# Side-chain changes in a minibinder against an Asn/Gln amidotransferase domain

Target sequence: MWSILGVPAKRIAELSKMVVAGDVSATAATTITSMMVSALDKTPQQIAEEHNLIQKSDVGELEAIVEQVLAENPKAVEDVTSGGKKSKKARGFLLGQVMQKTKGQANPKVVSEILDKKLG

Starting binder sequence: SLDDLSEEELEKLFKELVGEDNEDYKELKKYLAEDEEFNAESEDEKKAIFKEILKIAIKIIIIKIKNQ

Backbone model:
């Protein structure tokens, strides 16, 4: 079984999948990496749960927040749905508003997918 | 920061840190080739996961060097 300095490849791969899936932030991944080196008996999932590093990605809650942002910003919605010159900038603005309301804790990839669903 | 490096730059750094024979790199590639969950992912997701693996592995190597 492959390992790097005693950390099994399976744990490294698990953490990488958690980061790509948006389960943990990049900052949290650095913290978990350090803790894996110090606690060879714990998995990345265990470490993340024990230290409250799992991002809270309740899709229903995120959809409600997205809907609120859309309702609060009808001009930006119009700019996106018209597909005109301002469409990309208006979409970026809406994404930013959702990220602000979630205090940066929402997965931007998930938020973007919800925005596309709601505006498409 | 490792977040600013391309996959190729991360790969080069990893190989430099583990030494000339690159056995850890070959074993990493072999592990991923056998991982059904990884291989079910799209090519874009596989690239993202691999890039993240390199960053984590490099961080572990650096931590162990500093602790010696």
């Amino acid at each position: 079984m492959w390992s790097i300095l005693g950390v099994p490849a399976k744990r490294i791969a698990e953490l990488s999948k958690m980061v790509v899936a948006g389960d943990v932030s990049a900052t949290a991944a650095t913290t978990i990496t350090s803790m894996m080196v110090s606690a060879l008996d714990k998995t990345p999932q265990q470490i993340a749960e024990e230290h409250n590093l799992i991002q809270k990605s309740d899709v229903g809650e995120l959809e409600a927040i997205v809907e609120q942002v859309l309702a609060e910003n009808p001009k930006a919605v119009e700019d996106v749905t018209s597909g005109g010159k301002k469409s990309k900038k208006a979409r970026g603005f809406l994404l930013g508003q959702v990220m602000q309301k979630t205090k940066g804790q929402a997965n931007p990839k998930v938020v973007s997918e919800i925005l596309d669903k709601k505006l498409g | 920061s490792l977040d600013d490096l391309s996959e190729e730059e991360l790969e080069k750094l990893f190989k430099e840190l583990v030494g000339e024979d690159n056995e850890d790199y070959k074993e990493l590639k072999k592990y991923l080739a056998e991982d059904e969950e990884f291989n079910a992912e799209s090519e874009d997701e596989k690239k993202a996961i691999f890039k993240e693996i390199l960053k984590i592995a490099i961080k572990i190597i650096i931590i162990k060097i500093k602790n010696q």

The target is an Asn/Gln amidotransferase domain-containing protein from a marine sediment metagenome, and the binder has 68 residues. The site comprises the target's N-terminal loop (Met1 to Val7), a helical stretch from Ala9 to Val20, and a second from Thr30 to Val37. Nothing was assayed: all structures and effects on binding are model predictions.

Helix 4 of the starting binder lays Ile49, Ile53, Ile56, Ile60, Ile61 and Ile63 across this largely nonpolar surface. Helices 1 and 2 meet the target's N-terminal region, and binder Asp35 and Glu37 form salt bridges with target Lys17. Each design is made from, and compared with, the reference, meaning the best design so far.

## Helix 4 and its flanking contacts

The Glu52Asn, Ile53Phe design is predicted to bind about as tightly as the reference. The shorter Asn52 keeps contact with target Ser16 but no longer reaches Val19 or Val20. Phe53 still covers target Ile12 and Ala13, and adds Ala9 and a backbone hydrogen bond to Ser16. Gain and loss may cancel, and neither change is kept.

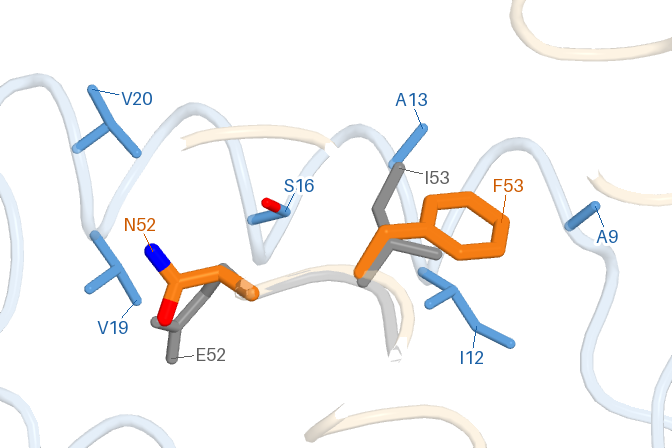
Ile53Phe and Glu52Asn near target Ala9, Ile12, Ala13, Ser16, Val19 and Val20, with old side chains in gray, new ones in orange and target residues in blue. Only one of the repeated predictions is pictured each time, with dashes for its possible hydrogen bonds; the description keeps to bonds found in a majority of the models.

Ile56Leu with Ile61Asp appears detrimental to predicted binding. Leu56 retains target Leu15 and Ser16 but loses Ile12, while Asp61 gives up the isoleucine's packing against target Ile4 and Leu5. A carboxylate is a poor partner for those hydrocarbon side chains, which makes position 61 the likelier cause, although the changes are not separated.

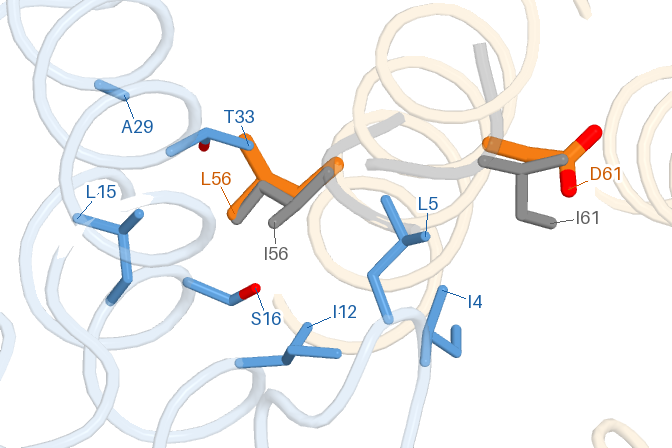
Ile56Leu and Ile61Asp with target Ile4, Leu5, Ile12, Leu15 and Ser16.

Glu27Leu with Ile53Asn probably makes no difference to modelled binding. Leu27 rests on target Trp2 as the glutamate did, whereas Asn53 only grazes Ile12, Ala13 and Ser16. Since both a large aromatic and a small amide are tolerated in these pairings, binder position 53 seems permissive. The reference stands.

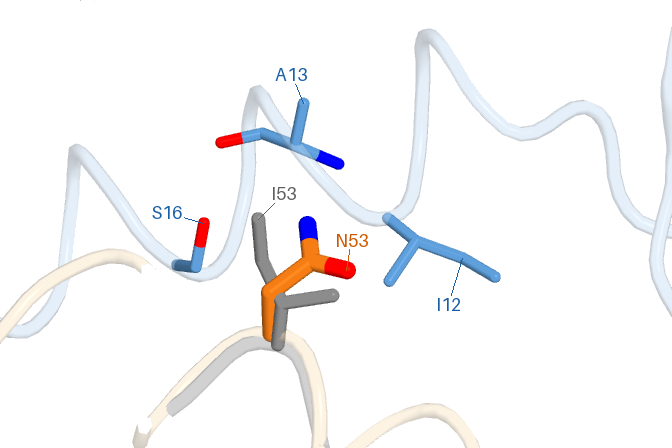
Ile53Asn beside target Ile12, Ala13 and Ser16.

On this prediction, Tyr31Ile with Ile60Phe would make binding weaker. Ile31 holds target Ala9 but loses Lys10. Ile60 sits among target Leu5, Val7, Ile12, Thr33 and Val37, and the phenylalanine misses Leu5 and Ile12. The binder also shifts, taking its Glu27 and Leu28 off target Trp2. A rigid ring may fit this hollow poorly, though the lost tyrosine could contribute too.

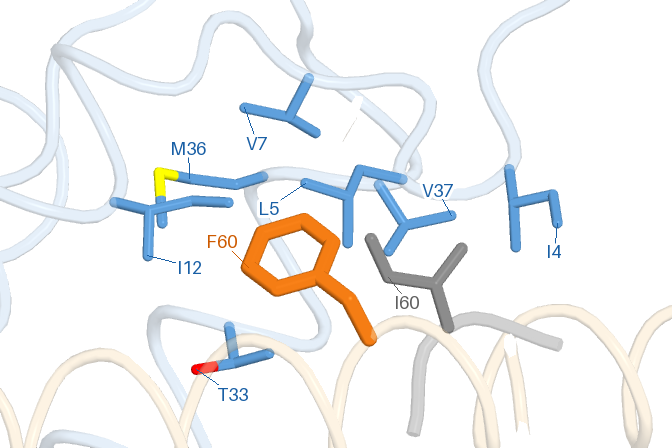
Ile60Phe among target Leu5, Val7, Ile12, Thr33 and Val37.

Asp35Val with Glu52Arg is computed to destabilize the complex. Val35 touches target Lys17 but cannot pair with its charge, and the salt bridge from binder Glu37 disappears as well. Arg52 keeps target Ser16 and Val19 but loses Val20. Leaving Lys17 without either acidic partner is a plausible cause.

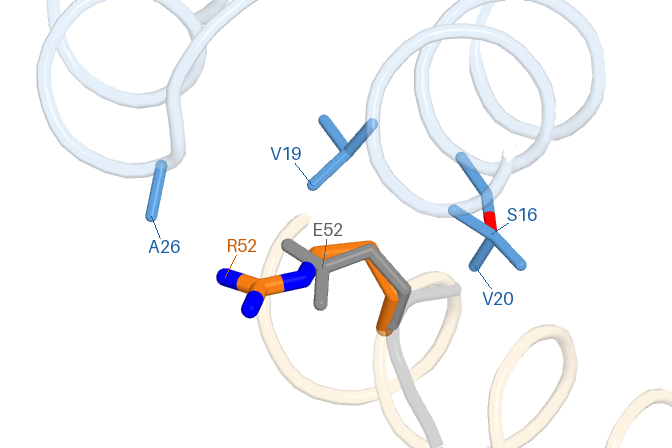
Glu52Arg beside target Ser16, Val19 and Val20.

For Asp24Met with Ile56Glu, predicted affinity roughly matches the reference, which is retained. Met24 preserves the backbone hydrogen bond to target Trp2 and adds packing on Ile4. Glu56 loses target Ile12 and Ser16, but still lies against Leu15 and hydrogen bonds to Thr33. These new contacts may compensate, so isoleucine does not seem strictly required at position 56.

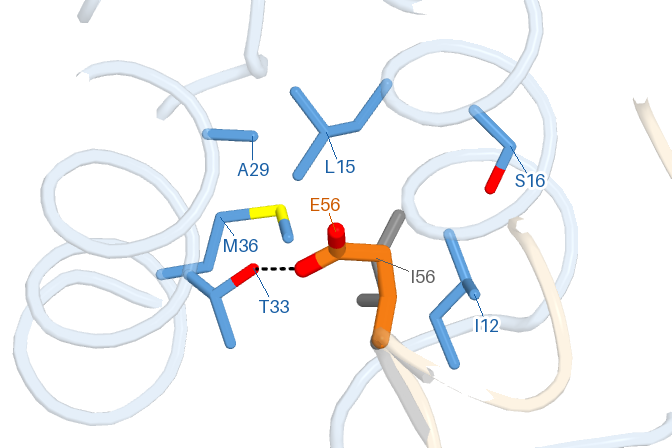
Ile56Glu with target Ile12, Leu15, Ser16 and Thr33.

The Ala57Glu, Ile63Met design is expected to bind far less tightly than the reference. Ala57 only brushes target Ile4, whereas Glu57 presses against Ile12. Met63 keeps target Ser34 but exchanges Val37 for Thr33, and binder Tyr31 loses target Ala9. A larger, charged side chain in the nonpolar center could be costly, as could the lost Val37 contact.

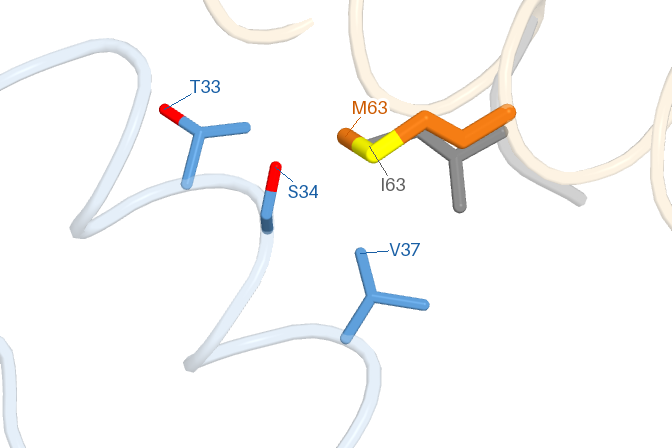
Ile63Met beside target Thr33, Ser34 and Val37.

Ser1Met with Lys59Pro appears severely detrimental to predicted binding, and the model cannot place the binder reliably. In the reference, binder Ser1 has no lasting target contact, while Lys59 hydrogen bonds to target Thr30. Proline lacks the amide hydrogen that a helix needs, so it probably disrupts helix 4 amid its main contacts.

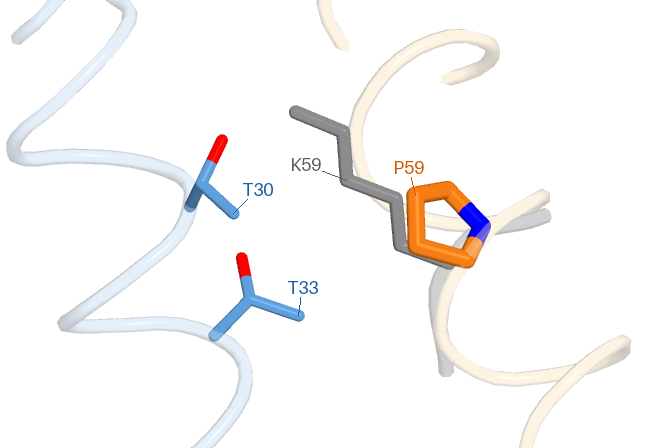
Lys59Pro with target Thr30 and Thr33.

Asp35Tyr with Ile56Gly probably impairs modelled binding greatly, again leaving no dependable bound structure. Tyrosine removes a charge that pairs with target Lys17. Glycine removes the side chain covering target Ile12, Leu15 and Ser16, and tends to loosen helices. Leucine and glutamate at position 56 both reach Leu15, which glycine would be unlikely to do. Either change, or both, could be responsible.

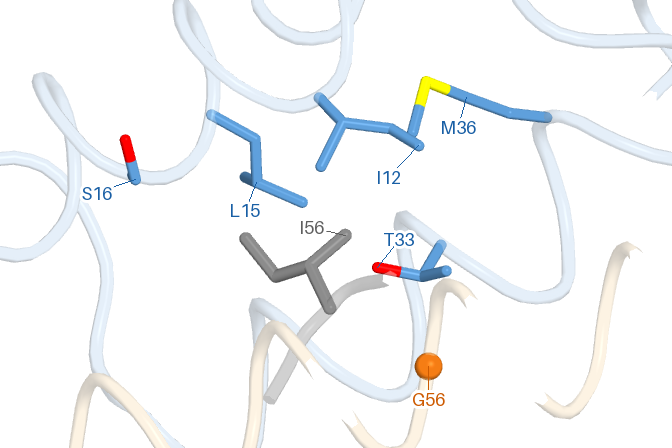
Ile56Gly with target Ile12, Leu15 and Ser16.

## Helix 3 and the edges of the interface

On this prediction, Phe38Tyr with Glu45Asp would leave binding essentially no different. Before and after, binder residue 38 only skims target Lys17, and residue 45 only skims Val20. Binder Tyr31 gains target Ala13. Such conservative changes at the rim plausibly matter little, and the pair is not kept.

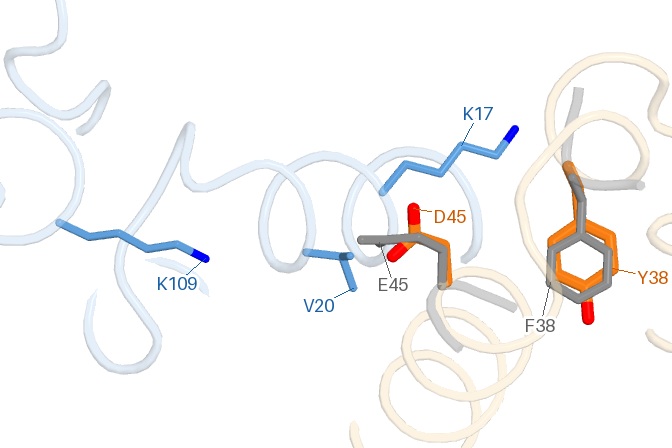
Glu45Asp and Phe38Tyr with target Lys17, Val20 and Lys109.

Glu27Asp with Lys59Phe is computed to leave the stability of the complex about unchanged, and the reference stays. Asp27 nearly loses contact with target Trp2. Phe59 replaces the hydrogen bond to target Thr30 with packing on Thr30 and Thr33. That bond therefore looks replaceable, which supports helix disruption as the explanation for the proline result.

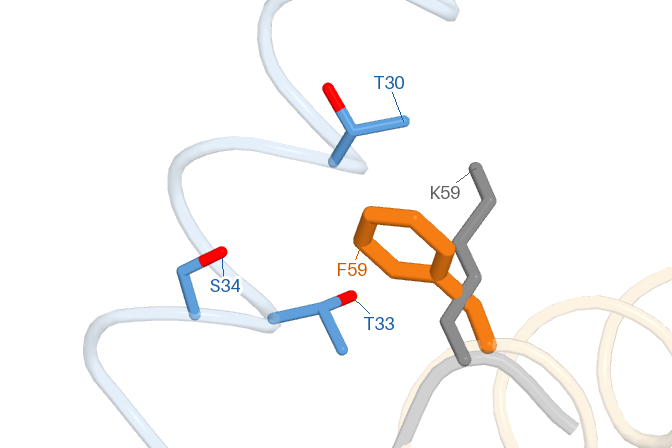
Lys59Phe beside target Thr30, Thr33 and Ser34.

For Phe38Tyr with Ala40Ser, predicted affinity increases, and this design becomes the reference. Neither new residue makes a lasting target contact. Elsewhere, binder Phe14 moves from target Ile4 to Leu5, binder Val18 meets Ile4, and binder Asp24 hydrogen bonds to Ser3, while binder Glu27 and Leu28 leave Trp2. Phe38Tyr gave no gain alongside Glu45Asp, so Ser40 or the combination may matter. The effect seems indirect, and local contacts do not explain it.

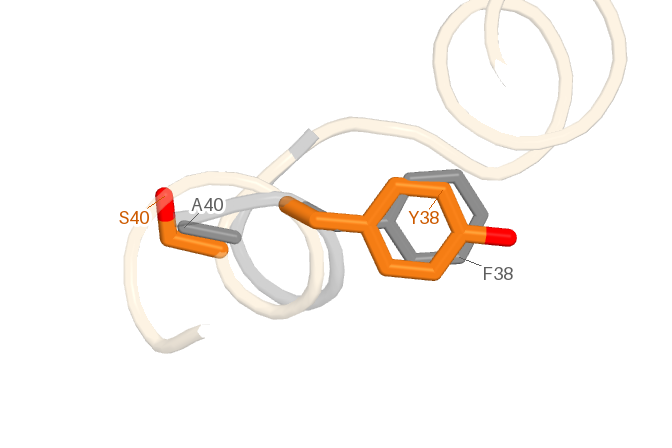
Phe38Tyr and Ala40Ser, with no target residue close enough to be drawn.

## The target's N-terminal loop and Lys17

The Asn22Gln, Glu52Asp design is predicted to bind much less tightly than the new reference. Gln22 loses the asparagine's contact with target Ile4, and binder Asp24 loses its hydrogen bond to Ser3. Asp52 keeps target Ser16 but not Val19. The similarly short Asn52 was tolerated earlier, so disturbance at the target's N-terminal loop is the more likely cause, though a misplaced charge at position 52 remains possible.

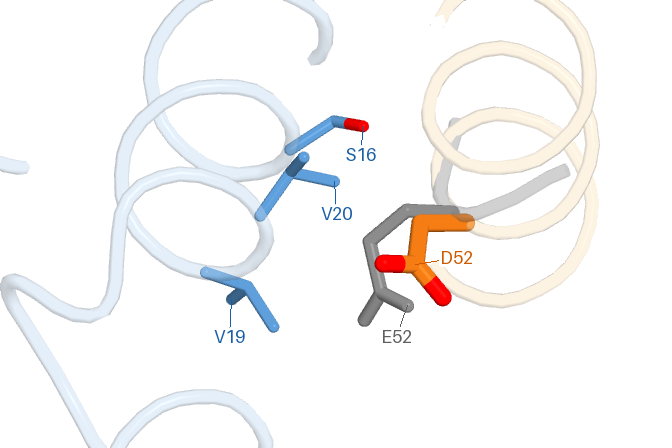
Glu52Asp beside target Ser16, Val19 and Val20.

Asp21Arg with Glu23Asp appears beneficial to predicted binding, and both changes are carried into the reference. Asp21 has no steady contact, and Arg21 only brushes target Trp2. Asp23 keeps the glutamate's packing on target Met1 and adds two hydrogen bonds to the Trp2 backbone, one from its own backbone. Binder Leu28 and Ile61 also gain target Leu5 and Ile4, respectively. A short polar side chain may let the two main chains approach, although the pair shares the credit.

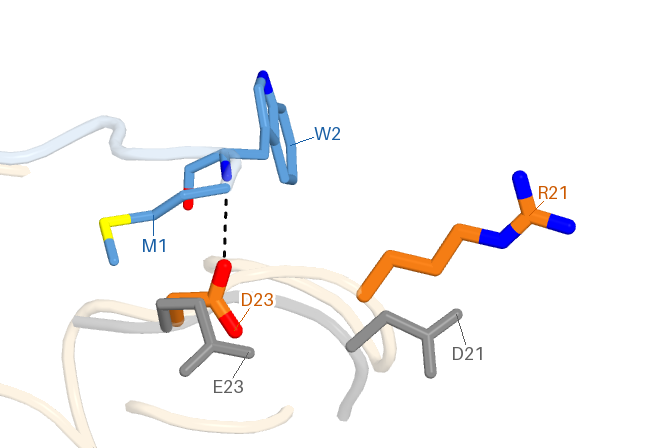
Glu23Asp and Asp21Arg beside target Met1 and Trp2.

Asp23Ser with Lys59Ile probably has no real effect on modelled binding and is not kept. Ser23 reproduces the packing on target Met1 and both hydrogen bonds to Trp2, suggesting that short reach and hydrogen bonding matter more here than charge. Ile59 trades the hydrogen bond with target Thr30 for packing on Thr33, much as phenylalanine did.

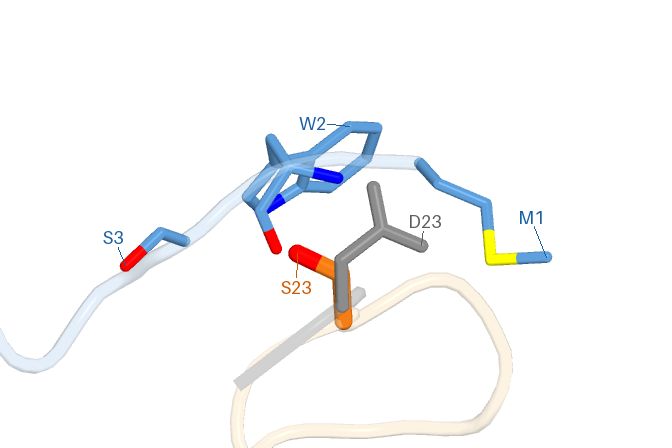
Asp23Ser beside target Met1, Trp2 and Ser3.

On this prediction, Phe14Ile with Glu37Arg would make binding far weaker. Arg37 replaces a salt bridge to target Lys17 with a nearby positive charge, which should repel it. Ile14 loses the phenylalanine's light contact with target Leu5. Binder Val18, Asn22 and Asp23 also lose contacts with the target's N-terminal loop, so altered packing around position 14 may add to the penalty.

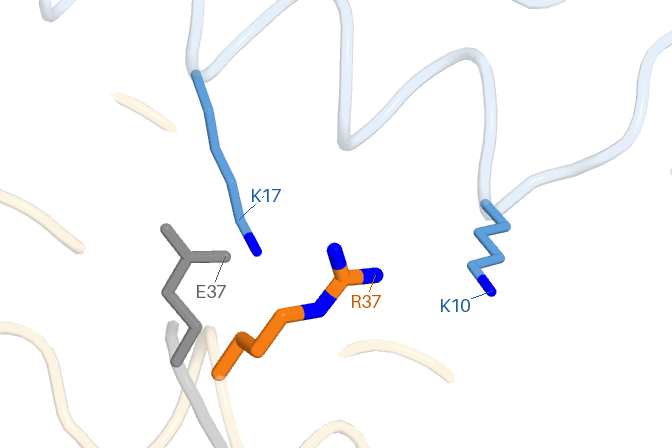
Glu37Arg with target Lys10 and Lys17.

Asp35Arg with Lys64Glu is computed to destabilize the complex severely. Arg35 loses the salt bridge to target Lys17, and residue 64 moves from target Ile4 to Leu5. The binder shifts, again breaking contacts from its Val18, Asn22 and Asp23. All three designs that replace Asp35 fare worse, which points to a need for its charge, although each carries a second change.

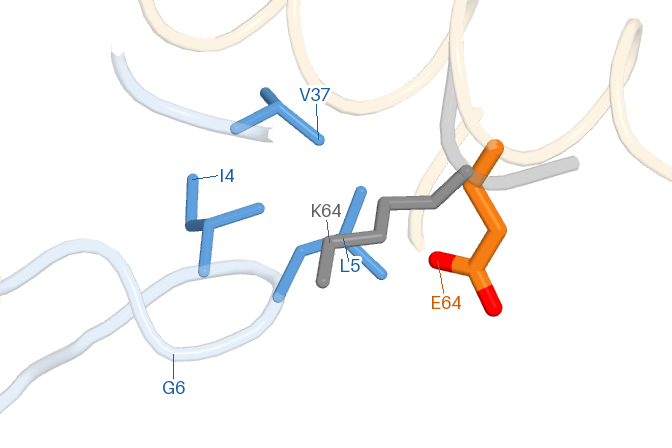
Lys64Glu near target Ile4, Leu5, Gly6 and Val37.

## What the target favors

The best design carries Asp21Arg, Glu23Asp, Phe38Tyr and Ala40Ser. It is predicted to bind far better than the starting binder, with a confidently modelled interface.

Final binder sequence: SLDDLSEEELEKLFKELVGERNDDYKELKKYLAEDEEYNSESEDEKKAIFKEILKIAIKIIIIKIKNQ

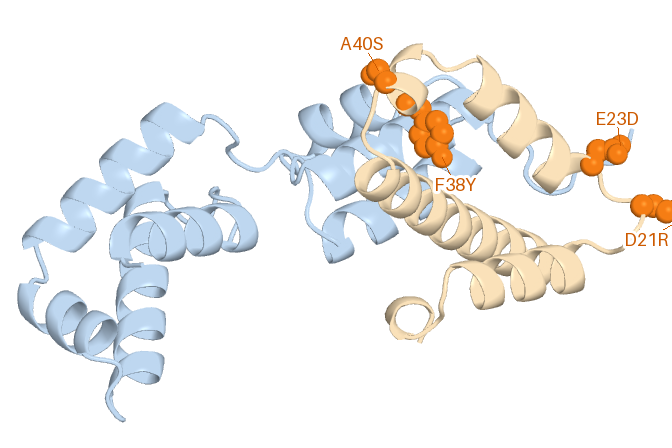
The whole final complex, with the target in pale blue, the binder in pale orange and side chains that differ from the start as orange spheres.

Because changes come in pairs, preferences at single positions are inferences. The predictions favor an unbroken helix 4 with aliphatic side chains: binder Ile60 among target Leu5, Val7, Ile12, Thr33 and Val37, Ile61 on Ile4 and Leu5, and Ile63 on Ser34 and Val37. Binder position 57 is best left small, and position 56 seems to need a side chain that reaches target Leu15. Binder Ile49 covers target Lys17 and Val20, and Tyr31 covers Ala9, Lys10 and Ala13.

The favored polar anchors are acidic residues at binder positions 35 and 37, facing target Lys17, and hydrogen bonds to the target's N-terminal loop from binder Asn22, Asp24 and a short aspartate or serine at 23. Binder positions 27, 53 and 59 accept varied side chains. The predictions argue against proline or glycine in the contact stretch of helix 4, acids at 57 or 61, a bulky ring at 60, and positive charge near target Lys17.